The target was the bacterial small ribosomal subunit protein uS11.

Target sequence: MKSKDKVKKKQAIPSFAIVSIVAGFNNTLITIAGSDGRVICRGSTGVVGFKGARRSTPYAASIAADKVGKDAYALGVREVAVKLKGPGQGRISAVKSLRSAGLKISSITDVTPIPHNGCRPRKRRRG

Starting nanobody, numbered sequentially like the target: QVQLQESGGGLVQAGGSLRLSCAASERIDSRYDMGWFRQGPGKEREFAAAILPRLGLEYYADSVKGRFTISRDNDKNTVYLQMNSLKPDDTAVYYCAANRGARTITIGEPSSYDYWGQGTQVTVSS

Folding the sequences together gives this model.
Amino acid sequence: MKSKDKVKKKQAIPSFAIVSIVAGFNNTLITIAGSDGRVICRGSTGVVGFKGARRSTPYAASIAADKVGKDAYALGVREVAVKLKGPGQGRISAVKSLRSAGLKISSITDVTPIPHNGCRPRKRRRG
Amino acid sequence: QVQLQESGGGLVQAGGSLRLSCAASERIDSRYDMGWFRQGPGKEREFAAAILPRLGLEYYADSVKGRFTISRDNDKNTVYLQMNSLKPDDTAVYYCAANRGARTITIGEPSSYDYWGQGTQVTVSS
Repeated sequence: MKSKDKVKKKQAIPSFAIVSIVAGFNNTLITIAGSDGRVICRGSTGVVGFKGARRSTPYAASIAADKVGKDAYALGVREVAVKLKGPGQGRISAVKSLRSAGLKISSITDVTPIPHNGCRPRKRRRG
Repeated sequence: QVQLQESGGGLVQAGGSLRLSCAASERIDSRYDMGWFRQGPGKEREFAAAILPRLGLEYYADSVKGRFTISRDNDKNTVYLQMNSLKPDDTAVYYCAANRGARTITIGEPSSYDYWGQGTQVTVSS
């Protein structure tokens, strides 16, 4: 009897997913979600054991992305669109590690927020 | 806007090497994603290689990975495709393509590239 083969209650994992990589000053966060927005797996440089300034390194990002990428692959994900956000050093390394984990990268989008289109200096009107 | 001109094609025996060049009419800088596509006899145009300098990535189709190398020389305003260990199946017209400044690129999709050269013929004999 294989009692460890528990029935999964979650919906089928799609072969295509969206990867969000948020490369902040002190951390790199990686989330893999279906096109419906449902998270399939996630990770970060902190979760894989890096501390302090080491969490923002390309190496730490590669370790975090490798783990998350392999987890997603094992769940059935094969192809991803990548969304990159933030200036951190780890975003390139994370993308490379997702490729090495077996995920085909079909597109790359930079979603770093554009600053609010600030008004030109206020025109002072007195009548 | 940018005009692309390929060169370096020709006839080569299987196992040989060839280097394609793509000269641009205006400065190619880090805003340009550059790619090489190819169209074999009776086939649709297919992706071969791309260089995405904003991300420091080079990307290759599985069929050419390990044999082809894309590179860029900003001083000469030129992109290269070094093709080694050529096979008869590599016979095709090779096209240089460019995309400028898009926030999104679908790497292997021709419609992601706005500018195209006229192509250069590569023929690999048995």

All structures and binding effects described here, however plausible, were predicted by computation and not measured.

The first variant, Leu55His + Asp114Asn, was predicted to be beneficial and became the baseline. In CDR2, Leu55 had rested against target Leu84 and Ile108, whereas histidine reached only Ile108. Binder Ile107 also exchanged its packing partner, from target Ile108 to target Ile105. Binder residue 114, in CDR3, had no stable contact in either form. These contacts did not explain the gain, and neither mutation could be credited alone.

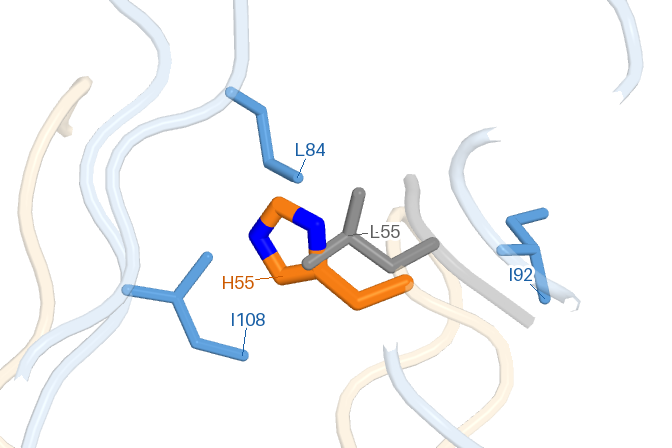
Leu55His beside target Leu84, Ile92 and Ile108, with the old side chain in gray, the new one in orange and target residues in blue. These views use one predicted model apiece and draw its polar contacts as dashes; some don't hold up in repeat predictions, and the text doesn't count them.

Leu57Phe was predicted to be deleterious. This CDR2 leucine lay against Val95, Lys96 and Arg99 of a target helix, and phenylalanine kept only the first two. Both side chains are hydrophobic, so size or shape was the likelier difficulty.

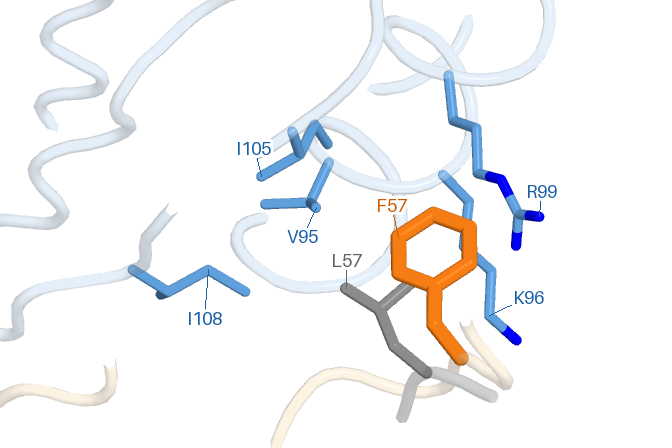
Leu57Phe with target Val95, Lys96, Arg99, Ile105 and Ile108.

For Arg54Pro + Glu58Tyr + Tyr59Asn, the predicted effect was strongly deleterious, and the nanobody could not be placed reliably. In the baseline, Arg54 grazed target Ile92, Glu58 hydrogen-bonded through its backbone to target Arg99, and Tyr59 packed against Arg99 while bonding to the backbone of target Ile105. Proline might have distorted CDR2, or asparagine been too short to reach, but these possibilities were not separated.

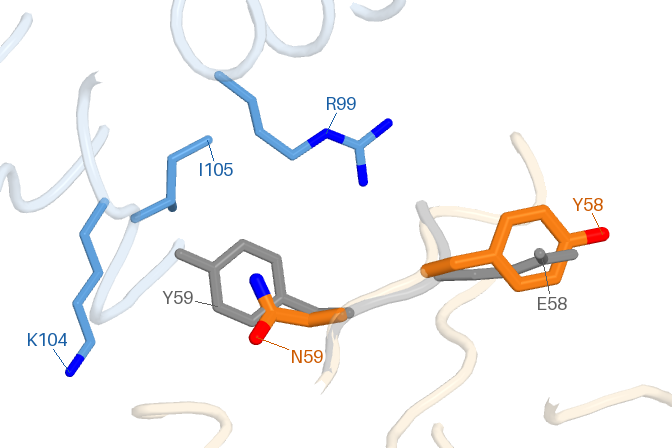
Tyr59Asn and Glu58Tyr, laid onto the baseline pose, with target Arg99, Lys104 and Ile105.

Leu57Phe + Arg100Lys was predicted to be deleterious. Binder residue 100, in CDR3, made no lasting contact before or after. This time phenylalanine retained all three of leucine's helix partners, so losing the Arg99 contact was probably not a sufficient explanation for its earlier result.

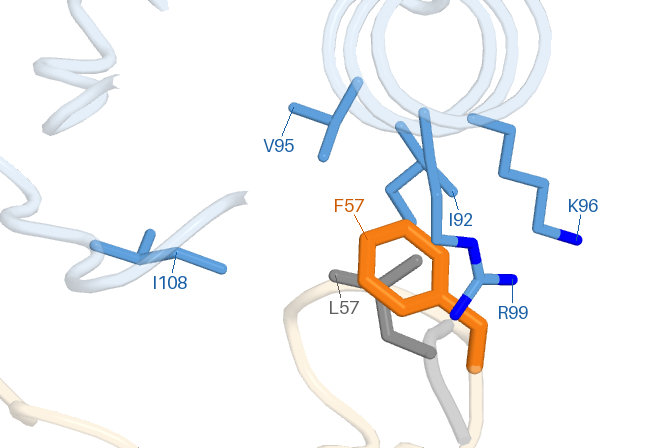
Leu57Phe with target Ile92, Val95, Lys96, Arg99 and Ile108.

The combination Arg54Phe + Leu57Asn + Gly108Ser was predicted to be strongly deleterious, leaving no dependable model of the complex. Arg54 and CDR3 Gly108 had only brushed target Ile92 and Ser106, respectively, while Leu57 had packed against the helix. Replacing that leucine with a small polar amide was a plausible cause, although the other mutations could have contributed.

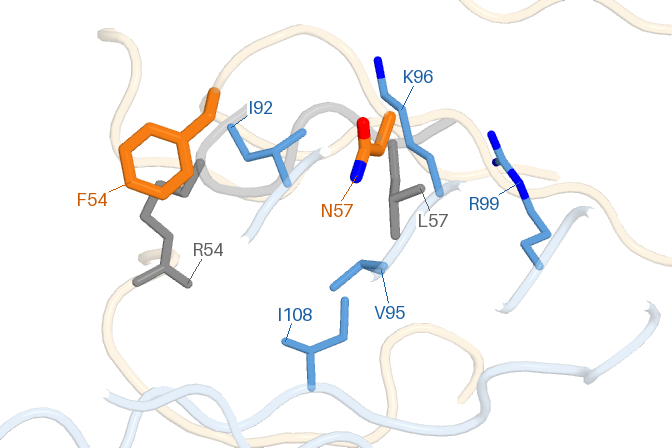
Leu57Asn and Arg54Phe, superimposed on the baseline pose, with target Ile92, Val95, Lys96, Arg99 and Ile108.

Thr104Asp alone was predicted to be strongly deleterious, and no credible pose remained. Binder Thr104 had both packed against and hydrogen-bonded to target Thr109, within a stretch of CDR3 that paired backbone to backbone with a target strand. Threonine offers a hydroxyl, a methyl group and a β-branched shape suited to extended chains. Aspartate lacks all three and adds a charge, which may have upset the pairing.

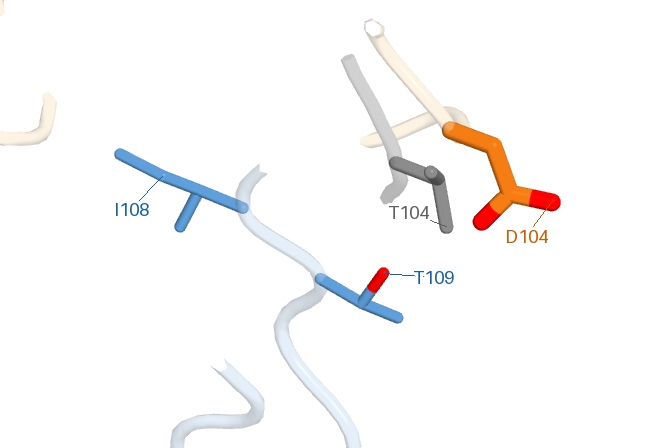
Thr104Asp, placed on the baseline pose, beside target Ile108 and Thr109.

A strongly deleterious effect was predicted for Leu57Gln + Arg103Phe + Thr104Leu, whose placement was also uncertain. CDR3 Arg103 had paired with the backbone of target Asp110, made further hydrogen bonds to the backbones of Asp110 and Thr112, and packed on target Ile114. Neither phenylalanine at 103 nor leucine at 104 could supply side-chain hydrogen bonds, and glutamine made position 57 polar. Any of these changes could have been responsible.

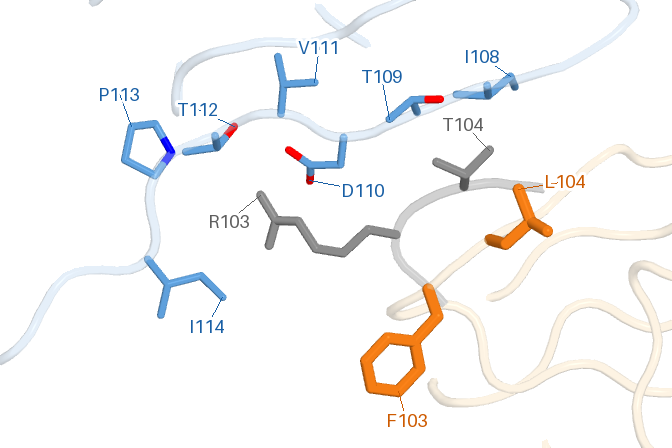
Arg103Phe and Thr104Leu, overlaid on the baseline pose, along target residues Ile108 to Ile114.

Tyr59Gln was predicted to be beneficial and was carried forward. Glutamine preserved the hydrogen bond to the backbone of target Ile105, added packing against that residue, and hydrogen-bonded to target Arg99, on which tyrosine had merely rested. Nearby, binder Leu57 traded target Val95 for target Ile105. A flexible amide, able to donate and accept hydrogen bonds at once, appeared to bridge the two partners better than the ring had.

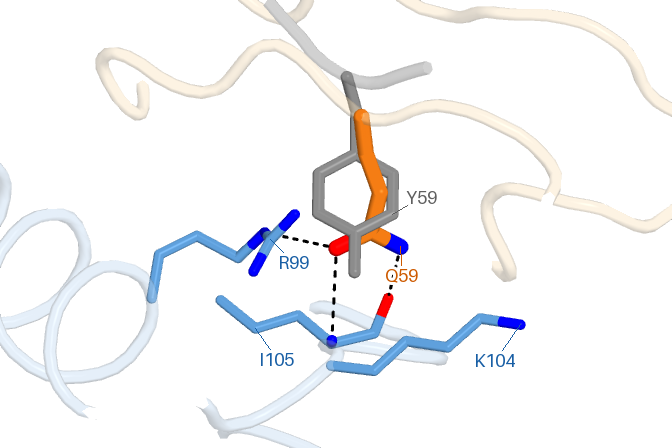
Tyr59Gln with target Arg99, Lys104 and Ile105.

On the new baseline, Leu57Phe + Arg100Lys was predicted to be deleterious. Leucine now contacted target Arg99 and Ile105, to which phenylalanine added Val95, Lys96 and Ile108. The backbone of binder Gly56 also gained a hydrogen bond to Lys96, while residue 100 still had no steady partner. The broader contact gave no obvious reason for the decline.

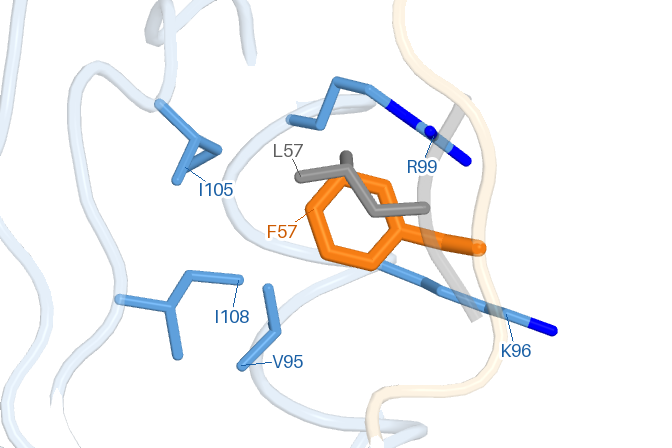
Leu57Phe among target Val95, Lys96, Arg99, Ile105 and Ile108.

Tested by itself on this baseline, Leu57Phe was predicted to be deleterious, so the penalty did not require Arg100Lys. The ring kept target Arg99 and Ile105 and additionally reached Val95 and Ile108. Its consistent results suggested that a rigid aromatic group fitted between helix and strand less comfortably than leucine, however many neighbors it touched.

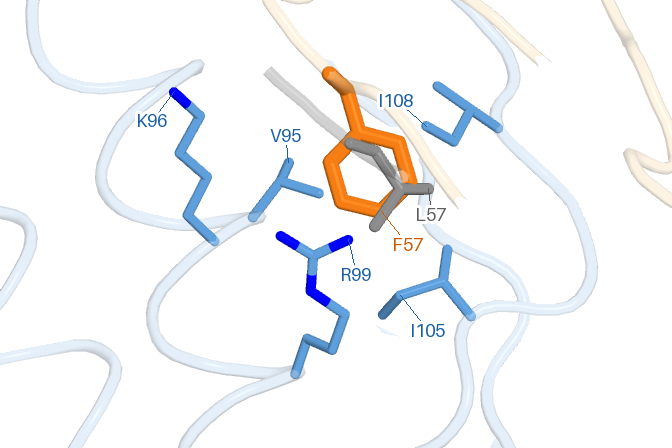
Leu57Phe as a single mutation, with target Val95, Lys96, Arg99, Ile105 and Ile108.

Arg31Asn + His55Tyr + Thr106Arg was predicted to be beneficial, and all three mutations entered the baseline. Tyr55 kept histidine's contact with target Ile108 and recovered the one with Leu84, as might be expected of a larger ring on a hydrophobic patch. CDR3 Arg106 packed against target Ser107 as threonine had, and CDR1 residue 31 had no stable contact in either form. Tyrosine offered the most visible explanation, but its contribution was not isolated.

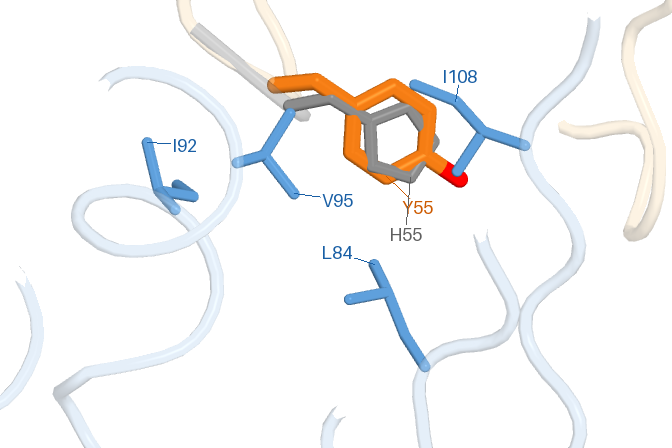
His55Tyr with target Leu84, Ile92, Val95 and Ile108.

Gly56Asp + Leu57Asp + Ile107Leu was predicted to be strongly deleterious. Gly56 had only skimmed target Ile92 and Lys96, whereas Asp56 packed against Lys96 and formed a salt bridge with it. Asp57 made another with target Arg99 but gave up leucine's packing on Arg99 and Ile105. Binder Leu107 retained the backbone pairing with target Ser106 yet lost its contact with target Ile105. Exposed salt bridges often contribute little, and here they apparently could not offset the lost packing or glycine's backbone freedom.

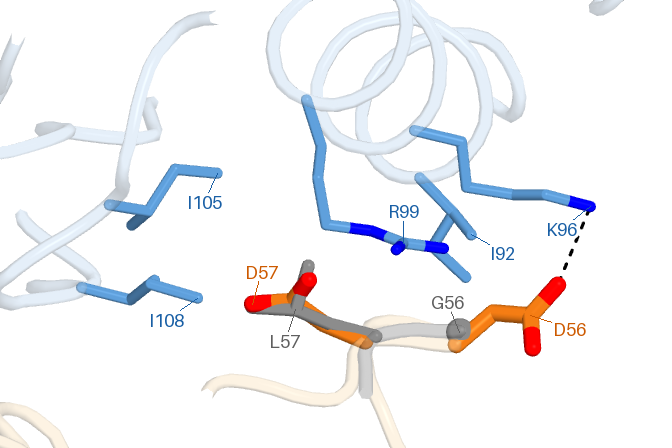
Leu57Asp and Gly56Asp with target Ile92, Lys96, Arg99, Ile105 and Ile108.

The prediction for Arg103Ile + Arg106Ile was deleterious. Ile103 maintained the backbone pairing with target Asp110, but arginine's additional bonds to Asp110 and Thr112 disappeared, as did its packing on target Ile114. Ile106 still lay against target Ser107, and binder Ile107 gained a contact with target Ser106. The losses pointed to position 103, although the two mutations were not tested apart.

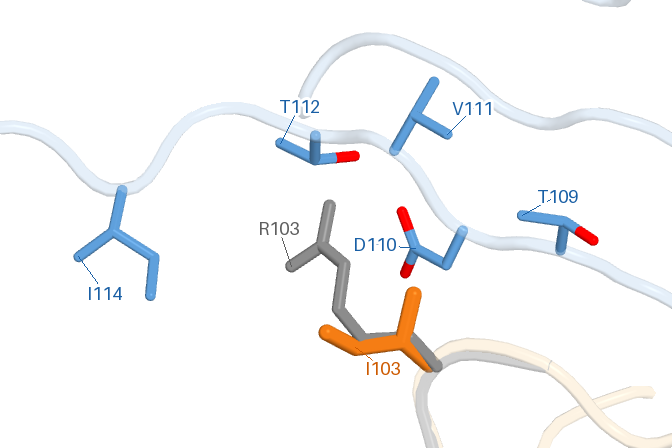
Arg103Ile with target Thr109, Asp110, Val111, Thr112 and Ile114.

Tyr55Phe + Leu57Lys was predicted to be strongly deleterious and yielded no trustworthy pose. Phenylalanine kept the ring that had covered target Leu84 and Ile108, removing only its hydroxyl. Lysine was the more likely cause, since it put a positive charge where leucine had packed against target Ile105 and the positively charged Arg99.

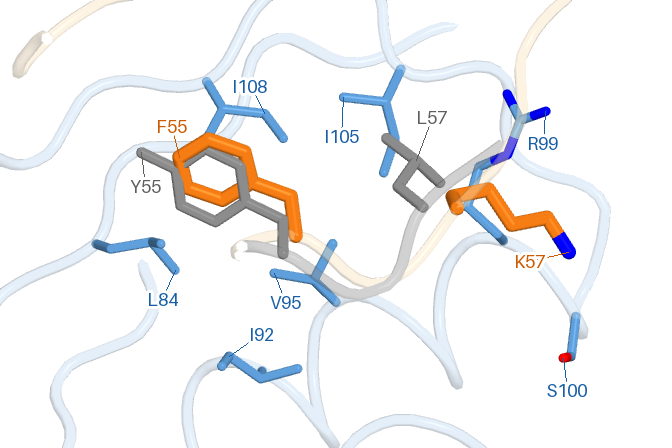
Tyr55Phe and Leu57Lys, laid onto the baseline pose, with target residues including Leu84, Arg99, Ile105 and Ile108.

Tyr55Leu + Gln59Tyr + Arg106Thr was predicted to be strongly deleterious, with no reliable placement. These reversions removed the ring on target Leu84 and Ile108, the amide linking target Arg99 and Ile105, and the arginine on target Ser107. The result supported the three baseline residues as a group. However, the starting nanobody had adopted a pose with the same reverted residues, so these contacts alone did not explain its disappearance.

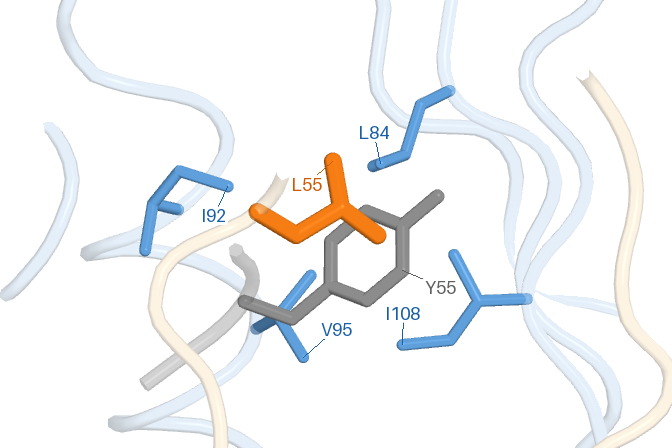
Tyr55Leu, superimposed on the baseline pose, with target Leu84, Ile92, Val95 and Ile108.

The best design overall therefore carried Arg31Asn + Leu55Tyr + Tyr59Gln + Thr106Arg + Asp114Asn. Together these were predicted to be strongly beneficial relative to the start, although confidence in the modelled interface was only moderate.

Final sequence: QVQLQESGGGLVQAGGSLRLSCAASERIDSNYDMGWFRQGPGKEREFAAAILPRYGLEQYADSVKGRFTISRDNDKNTVYLQMNSLKPDDTAVYYCAANRGARTIRIGEPSSYNYWGQGTQVTVSS

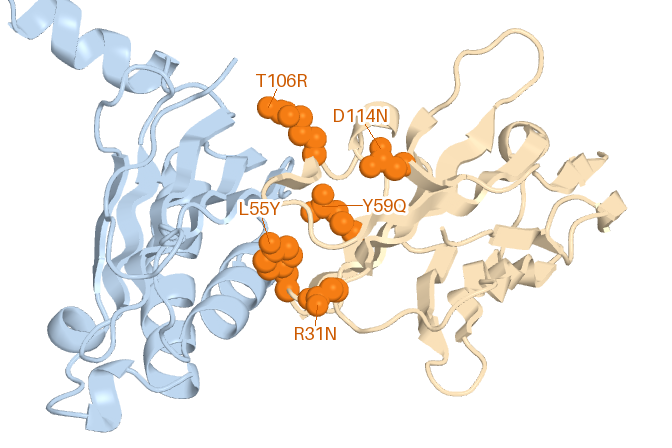
The final complex, with the target in pale blue, the binder in pale orange and side chains that differ from the start as orange spheres.

The predictions favored a binder that paired CDR3 with the target strand, through backbone bonds from binder residues 103, 105 and 107 to target Asp110, Ile108 and Ser106. Along this stretch, they favored a long hydrogen-bond donor at 103, threonine at 104 facing target Thr109, and isoleucine at 107 against target Ile105. In CDR2, they favored leucine at 57 and glutamine at 59, both engaging target Arg99 and Ile105. Tyrosine at 55 over target Leu84 and Ile108, and arginine at 106 on target Ser107, were supported only in combination. Framework Lys65 remained near the like-charged target Arg99, a possible repulsion that was never tested.

The clearest choices to avoid were aspartate at binder position 104 and phenylalanine at 57. Every variant with a polar or charged residue at 57 also fared much worse, though always alongside other mutations. Overall, the predictions favored well-fitted aliphatic packing and specific hydrogen bonds over extra bulk at 57 or salt bridges gained at the expense of that packing.